# Mutating a minibinder against ribosomal RNA methyltransferase H

The target was ribosomal RNA large subunit methyltransferase H from the Terrabacteria group, or possibly one domain of it.

Target sequence: MLRITIFAVGKLKEQFWKDAVAEYLKRLGGYAKIEVRELPDSNAEKEASALLSALPERGPIILMDIRGKETSSEGLAQKIDNYALNSDSHISFIIGGSDGVTKEVKQRATERISFGPITLPHNLARVVLLEQIYRAFKIIRHEPYHK

The site was mostly helical, with a few loops, and mixed aromatic and aliphatic side chains with charges of both signs. A 71-residue minibinder met it through its second and third helices and the loop between them.

Starting binder sequence: EEEEEEEEEEEIIKKIKEIAKDRLKNKKSSKKSKELAKEIIALIDFFESNGQEDKETLEFLLELLKKYDDQ

The predicted pose of the binder on its target:
């Protein structure tokens, strides 16, 4: 089963958003081995050190970046499917802190993507990412999804 | 059927936004409750702008919003 890890800088503090993340993890459990790993919110250099230490040595690393390549649900589905076909069994996503990430983290990333030009509040970034991953799996498996 | 589903989604969105906007205007609502309301509106706007509304998700968000009144 494909493994997906989301490395997110900062902890969700509100139970509402924790419950939202848990719902998406439940929905995704039939598609992938998925988890969210929270890293301490700090300065960019300490965050980079923590990210670089936690990232797997192998497999694609996708950095969520508003200046990255704008990617549709169909585009994300194709990326995930292509990685799985290339025997990449562990896909990592990075959601950086409010000040972004360092050059070293950007250089480690396989690619940088966005879901549009809109800057989302930090709590929402991981909820939106999980929703987009869910939509991507529905597309990959040719399962019905509204819109 | 597709038109019926879109109408249900629109009604749920209106209800979510109505509840969230009322909390933003309510002087008794906590700062956390108001911030949550703003975030929910932003999330709904993101889904609408991408054509990604979905009844299951909207119903879940509505239930969470009701559960965490003044959180």

All structures here were predicted, and every binding outcome was computed from their interfaces rather than measured. Each step made one mutation in the incumbent, the best design up to that point.

## Step 1: Aspartate in place of Glu9

Aspartate in place of Glu9, in the binder's first helix, scored about level with the starting design. The glutamate had no consistent partner, and the shorter acid only grazed target Lys147. New hydrogen bonds from binder Glu56 to target Arg27 and Tyr134 brought no evident benefit, and Glu9 stayed.

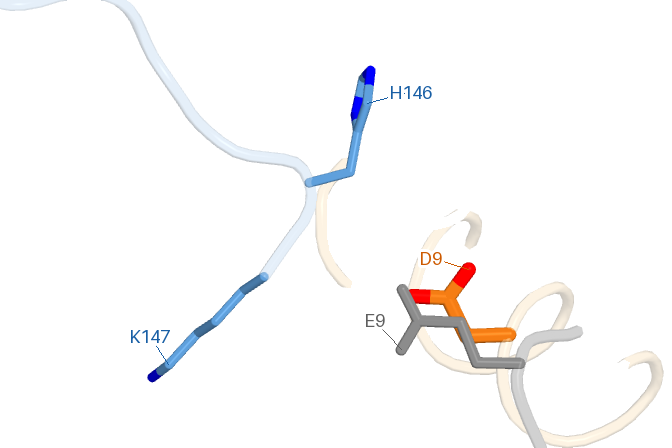
Aspartate (orange) in place of Glu9 (gray), with target His146 and Lys147 in blue. Throughout, dashed lines are the polar contacts of just the one model drawn; the text goes by what most predictions agree on, which may be fewer bonds.

## Step 2: Aspartate in place of Glu39

With aspartate in place of Glu39, in the second helix, predicted affinity hardly moved. The shorter side chain still lay against target Trp17 and Leu124 but lost the hydrogen bonds to Trp17 and Asn123, suggesting that those bonds added little overall. Glutamate was retained.

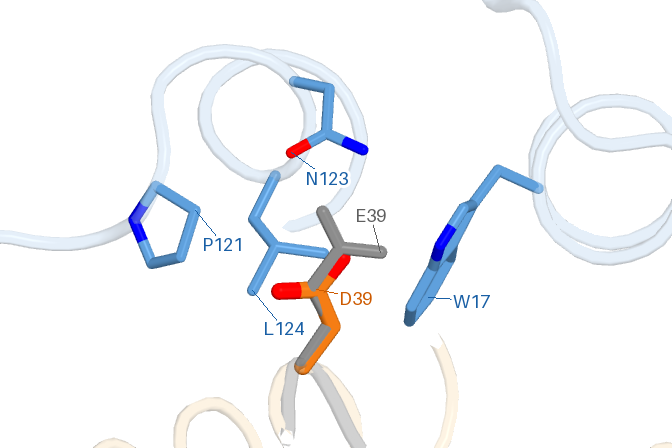
Aspartate in place of Glu39, with target Trp17, Pro121, Asn123 and Leu124.

## Step 3: Aspartate in place of Thr57

Aspartate in place of Thr57, in the third helix, scored far above the incumbent. Threonine had hydrogen-bonded to target Arg27. Aspartate formed a salt bridge with that arginine, hydrogen-bonded to target Tyr24 and Tyr145, and rested against Tyr145. Elsewhere, binder Glu39 gained contact with target Pro121.

A carboxylate can accept several hydrogen bonds while pairing with a positive charge, which probably outweighed repulsion from nearby target Glu131. This design became the incumbent.

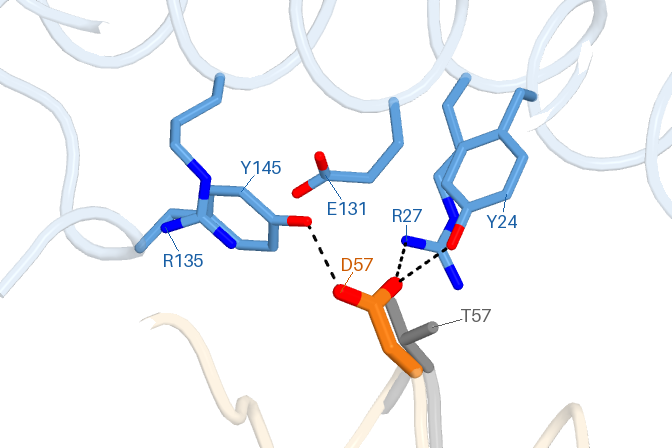
Aspartate in place of Thr57, with target Tyr24, Arg27, Glu131 and Tyr145.

## Step 4: Arginine in place of Lys67

Arginine in place of Lys67, late in the third helix, left the ranking essentially unchanged. Both positive side chains formed a salt bridge with target Asp19, so either seemed adequate there. Lysine stayed.

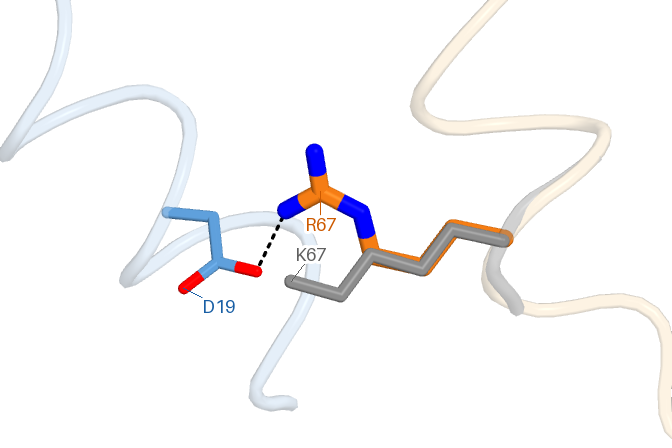
Arginine in place of Lys67, with target Asp19.

## Step 5: Tryptophan in place of Ile40

The design with tryptophan in place of Ile40, in the second helix, was expected to be a weaker binder. Both residues sat against target Phe16 and Trp17, so the contacts did not explain the drop. The bulky ring may have been harder to accommodate, and it was not kept.

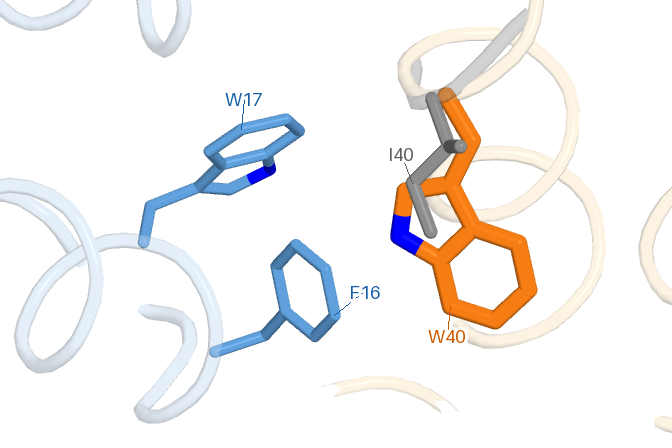
Tryptophan in place of Ile40, with target Phe16 and Trp17.

## Step 6: Lysine in place of Glu35

Predicted affinity was higher with lysine in place of Glu35, in the second helix. Glutamate had made no lasting contact, whereas lysine lay along target Glu14 and Phe16 and formed a salt bridge with Glu14. Its hydrocarbon stem and positive tip plausibly suited a ring beside an acid.

Packing shifted elsewhere too: binder Leu64 gained target Trp17 and lost Asp19, while binder Ile40 and Leu61 lost target Phe16. Lys35 joined Asp57 in the incumbent.

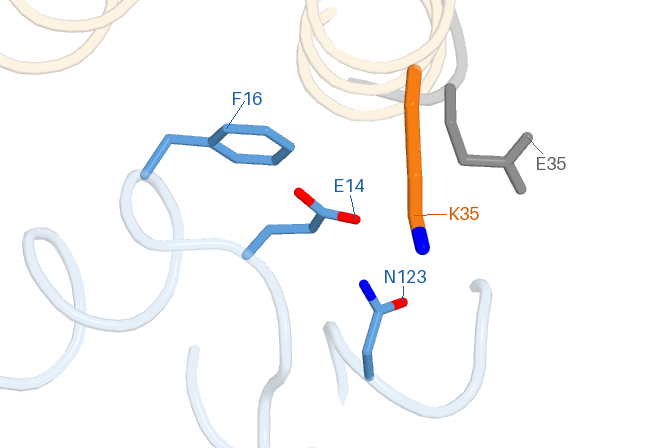
Lysine in place of Glu35, with target Glu14, Phe16 and Asn123.

## Step 7: Isoleucine in place of Leu64

Isoleucine in place of Leu64, in the third helix, ranked alongside the incumbent. Leucine had touched target Phe16 and Trp17, while its isomer touched Asp19 instead. Those aromatic contacts appeared dispensable at this position, but the mutation was not adopted.

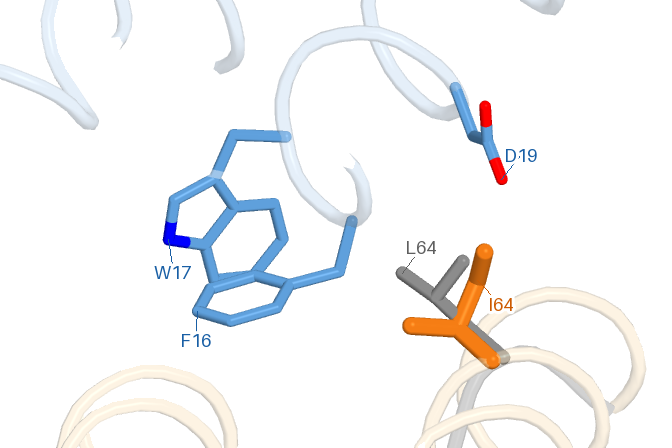
Isoleucine in place of Leu64, with target Phe16, Trp17 and Asp19.

## Step 8: Isoleucine in place of Asp54

Isoleucine in place of Asp54, in the binder's loop, scored below the incumbent and was dropped. Aspartate had rested on target Tyr145; isoleucine merely brushed Arg135. Despite some new contacts elsewhere, binder Glu9 and Glu53 lost their bonds to target Lys147, and binder Gln52 its bond to target Gln132. A branched hydrophobic residue may have reshaped the loop.

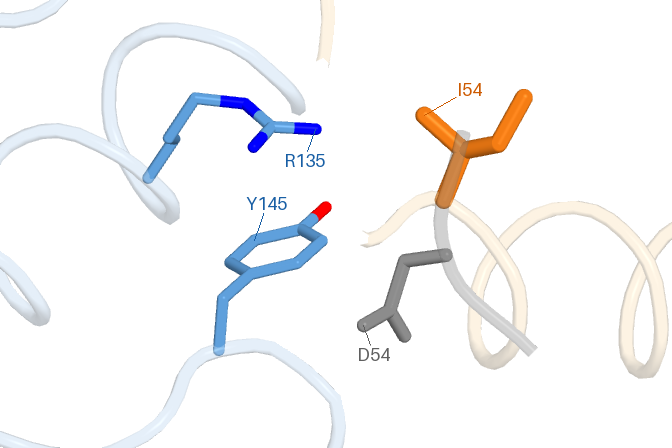
Isoleucine in place of Asp54, with target Arg135 and Tyr145.

## Step 9: Alanine in place of Leu36

With alanine in place of Leu36, in the second helix, the design ranked lower. Leucine had nestled against target Phe16 and Trp17, but alanine scarcely reached Trp17. A methyl group was probably too small to cover these rings, and new packing by neighbours did not compensate. Leucine remained.

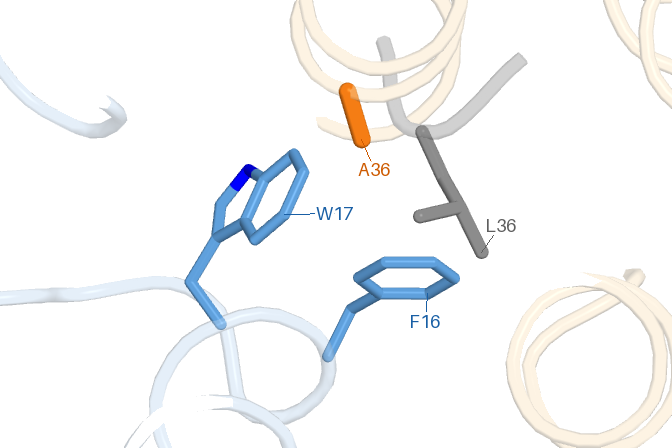
Alanine in place of Leu36, with target Phe16 and Trp17.

## Step 10: Isoleucine in place of Phe46

Predicted affinity was lower with isoleucine in place of Phe46, further along the second helix. Phenylalanine had spanned target Leu120 and Val128, while isoleucine reached only Leu120. This nonpolar patch seemed to need reach as well as hydrophobicity, and the ring was kept.

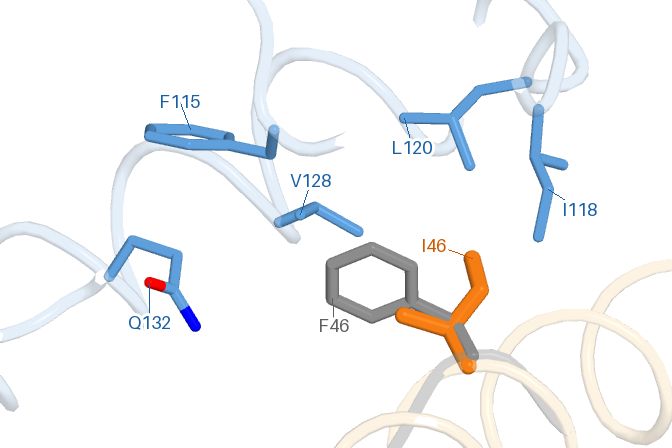
Isoleucine in place of Phe46, with target Phe115, Ile118, Leu120 and Val128.

## Step 11: Lysine in place of Asp57

Lysine in place of Asp57, in the third helix, ranked far lower. It paired with target Glu131 but gave up the salt bridge to Arg27 and the hydrogen bonds to Tyr24 and Tyr145. The binder's loop also lost contacts with target Tyr145 and Lys147.

Taken with the threonine result, this suggested that satisfying the arginine and tyrosines mattered more than matching the glutamate. Aspartate stayed.

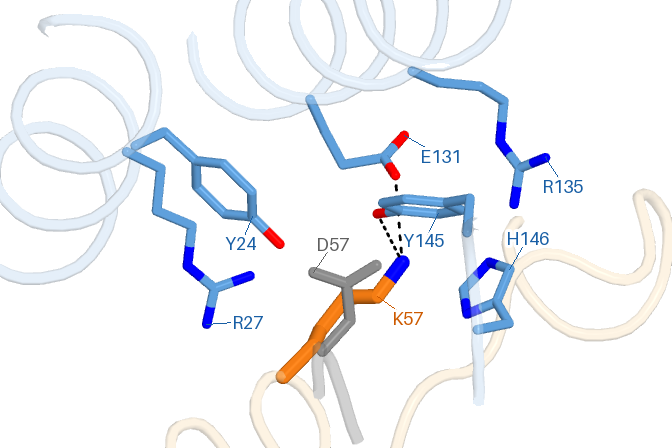
Lysine in place of Asp57, with target Tyr24, Arg27, Glu131 and Tyr145.

## Step 12: Leucine in place of Phe60

Leucine in place of Phe60, in the third helix, made little difference to predicted affinity. Contact moved from target Ala20 and Glu23 to Glu23 and Tyr24, so a smaller nonpolar residue apparently found comparable packing. The incumbent stood.

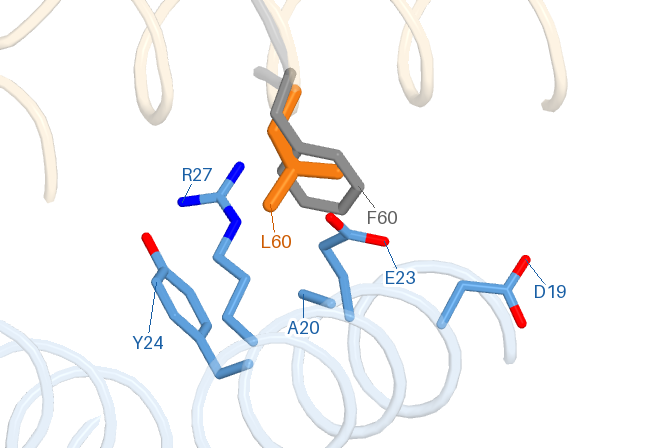
Leucine in place of Phe60, with target Ala20, Glu23 and Tyr24.

## Step 13: Arginine in place of Glu56

Arginine in place of Glu56, early in the third helix, scored on a par with the incumbent and was not carried forward. The salt bridge to target Arg27 disappeared, leaving only glancing contacts with Arg27, Pro144 and Tyr145. Perhaps binder Asp57 already supplied the charge partner that mattered.

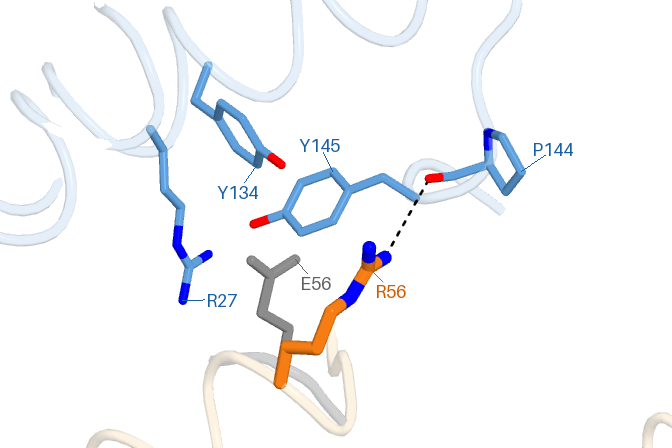
Arginine in place of Glu56, with target Arg27, Pro144 and Tyr145.

## Step 14: Glutamate in place of Lys32

Glutamate in place of Lys32, in the second helix, gave a design expected to bind about equally well. Lysine had touched target Glu14 without a salt bridge, and glutamate touched Phe16 instead. That may explain why reversing the charge mattered so little. Lysine was retained.

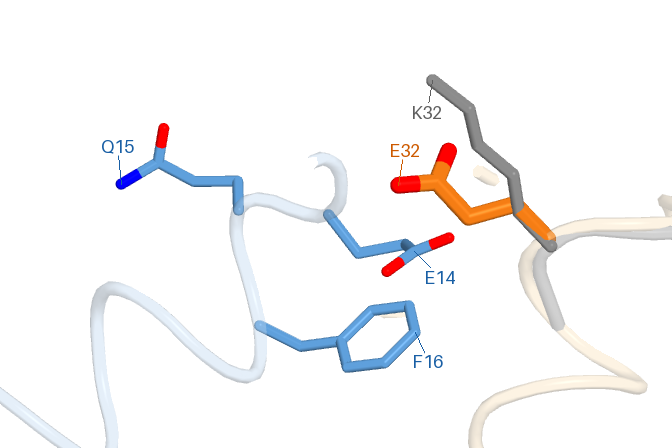
Glutamate in place of Lys32, with target Glu14, Gln15 and Phe16.

## Step 15: Isoleucine in place of Gln52

Isoleucine in place of Gln52, in the loop, ranked lower. The backbone hydrogen bond to target Arg135 survived, but packing against it was lost, as were the hydrogen bonds to target Ser73 and Gln132. A hydrocarbon side chain cannot replace an amide's bonds, which likely accounted for the decline. Glutamine stayed.

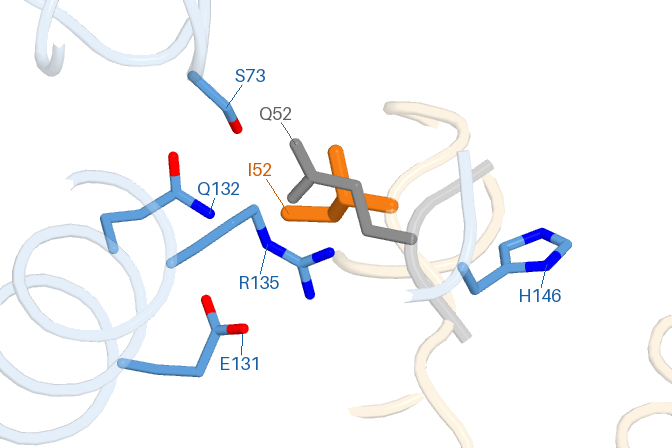
Isoleucine in place of Gln52, with target Ser73, Gln132 and Arg135.

## Step 16: Proline in place of Glu53

With proline in place of Glu53, in the loop, the design was expected to be a much weaker binder and was set aside. The backbone hydrogen bond to target Lys147 gave way to faint contacts with Glu131 and Arg135. Binder Gln52 also lost its bonds to target Ser73 and Gln132 and its packing against Arg135. Proline restricts backbone geometry and may have pulled its neighbour out of position.

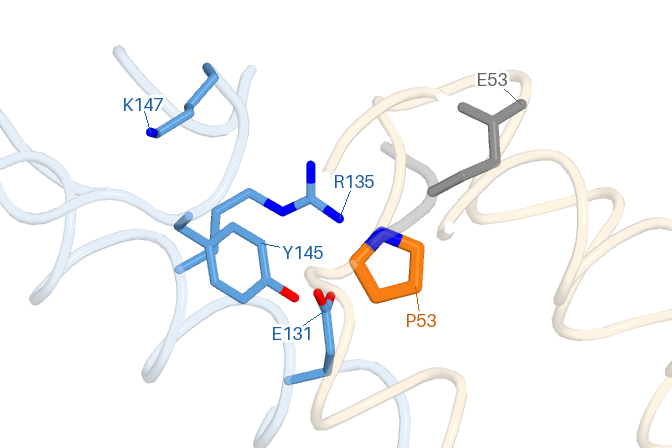
Proline in place of Glu53, with target Glu131, Arg135 and Lys147.

## Step 17: Lysine in place of Glu53

Lysine in place of Glu53 scored below the incumbent. It hardly met target Lys147, losing the backbone hydrogen bond there, and binder Gln52 lost its backbone bond to target Arg135. As with proline, the loop seemed disturbed, here perhaps by repulsion between positive charges. Glutamate remained.

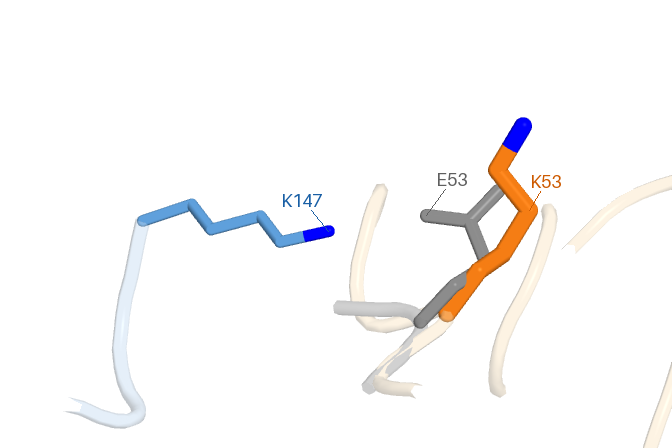
Lysine in place of Glu53, with target Lys147.

## Step 18: Valine in place of Asp54

Valine in place of Asp54, in the loop, lowered predicted affinity and was not kept. Like isoleucine, it exchanged contact with target Tyr145 for a light touch on Arg135, and binder Glu9 lost its salt bridge to target Lys147. Both results suggested that branched hydrophobic residues fitted this turn poorly.

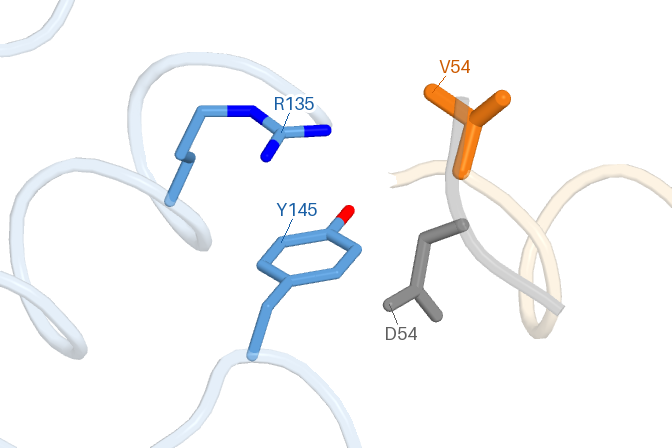
Valine in place of Asp54, with target Arg135 and Tyr145.

## The resulting design

The best design carried aspartate in place of Thr57 and lysine in place of Glu35. It ranked far higher than the start, and its interface was predicted with confidence.

Final binder sequence: EEEEEEEEEEEIIKKIKEIAKDRLKNKKSSKKSKKLAKEIIALIDFFESNGQEDKEDLEFLLELLKKYDDQ

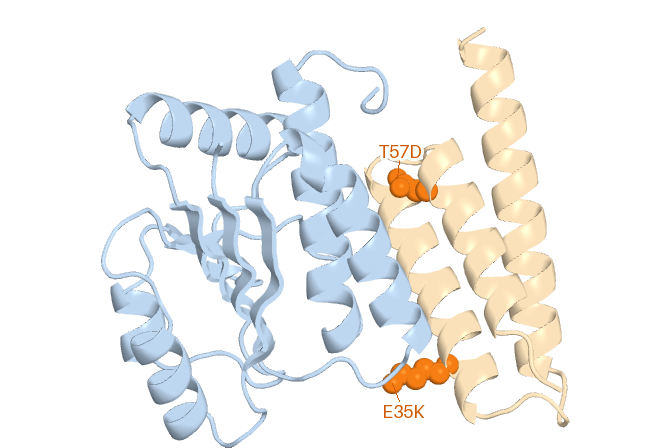
The whole final complex, with the target pale blue, the binder pale orange and the mutated side chains as orange spheres.

## What this target wants from a binder

Above all, the predictions favored aspartate at binder position 57, facing target Arg27, Tyr24 and Tyr145. They also favored lysine at 35, beside target Glu14. For nonpolar packing they preferred leucine at 36 against target Phe16 and Trp17, and phenylalanine at 46 across target Leu120 and Val128. In the binder's loop they favored keeping polar Gln52 and acidic Glu53 and Asp54.

Binder positions 9, 32, 39, 56, 60, 64 and 67 each tolerated the one alternative tried. The predictions weighed most heavily against lysine at 57 and proline at 53. They also disfavored alanine at 36, tryptophan at 40, isoleucine at 46, lysine at 53, and branched hydrophobic side chains at 52 or 54.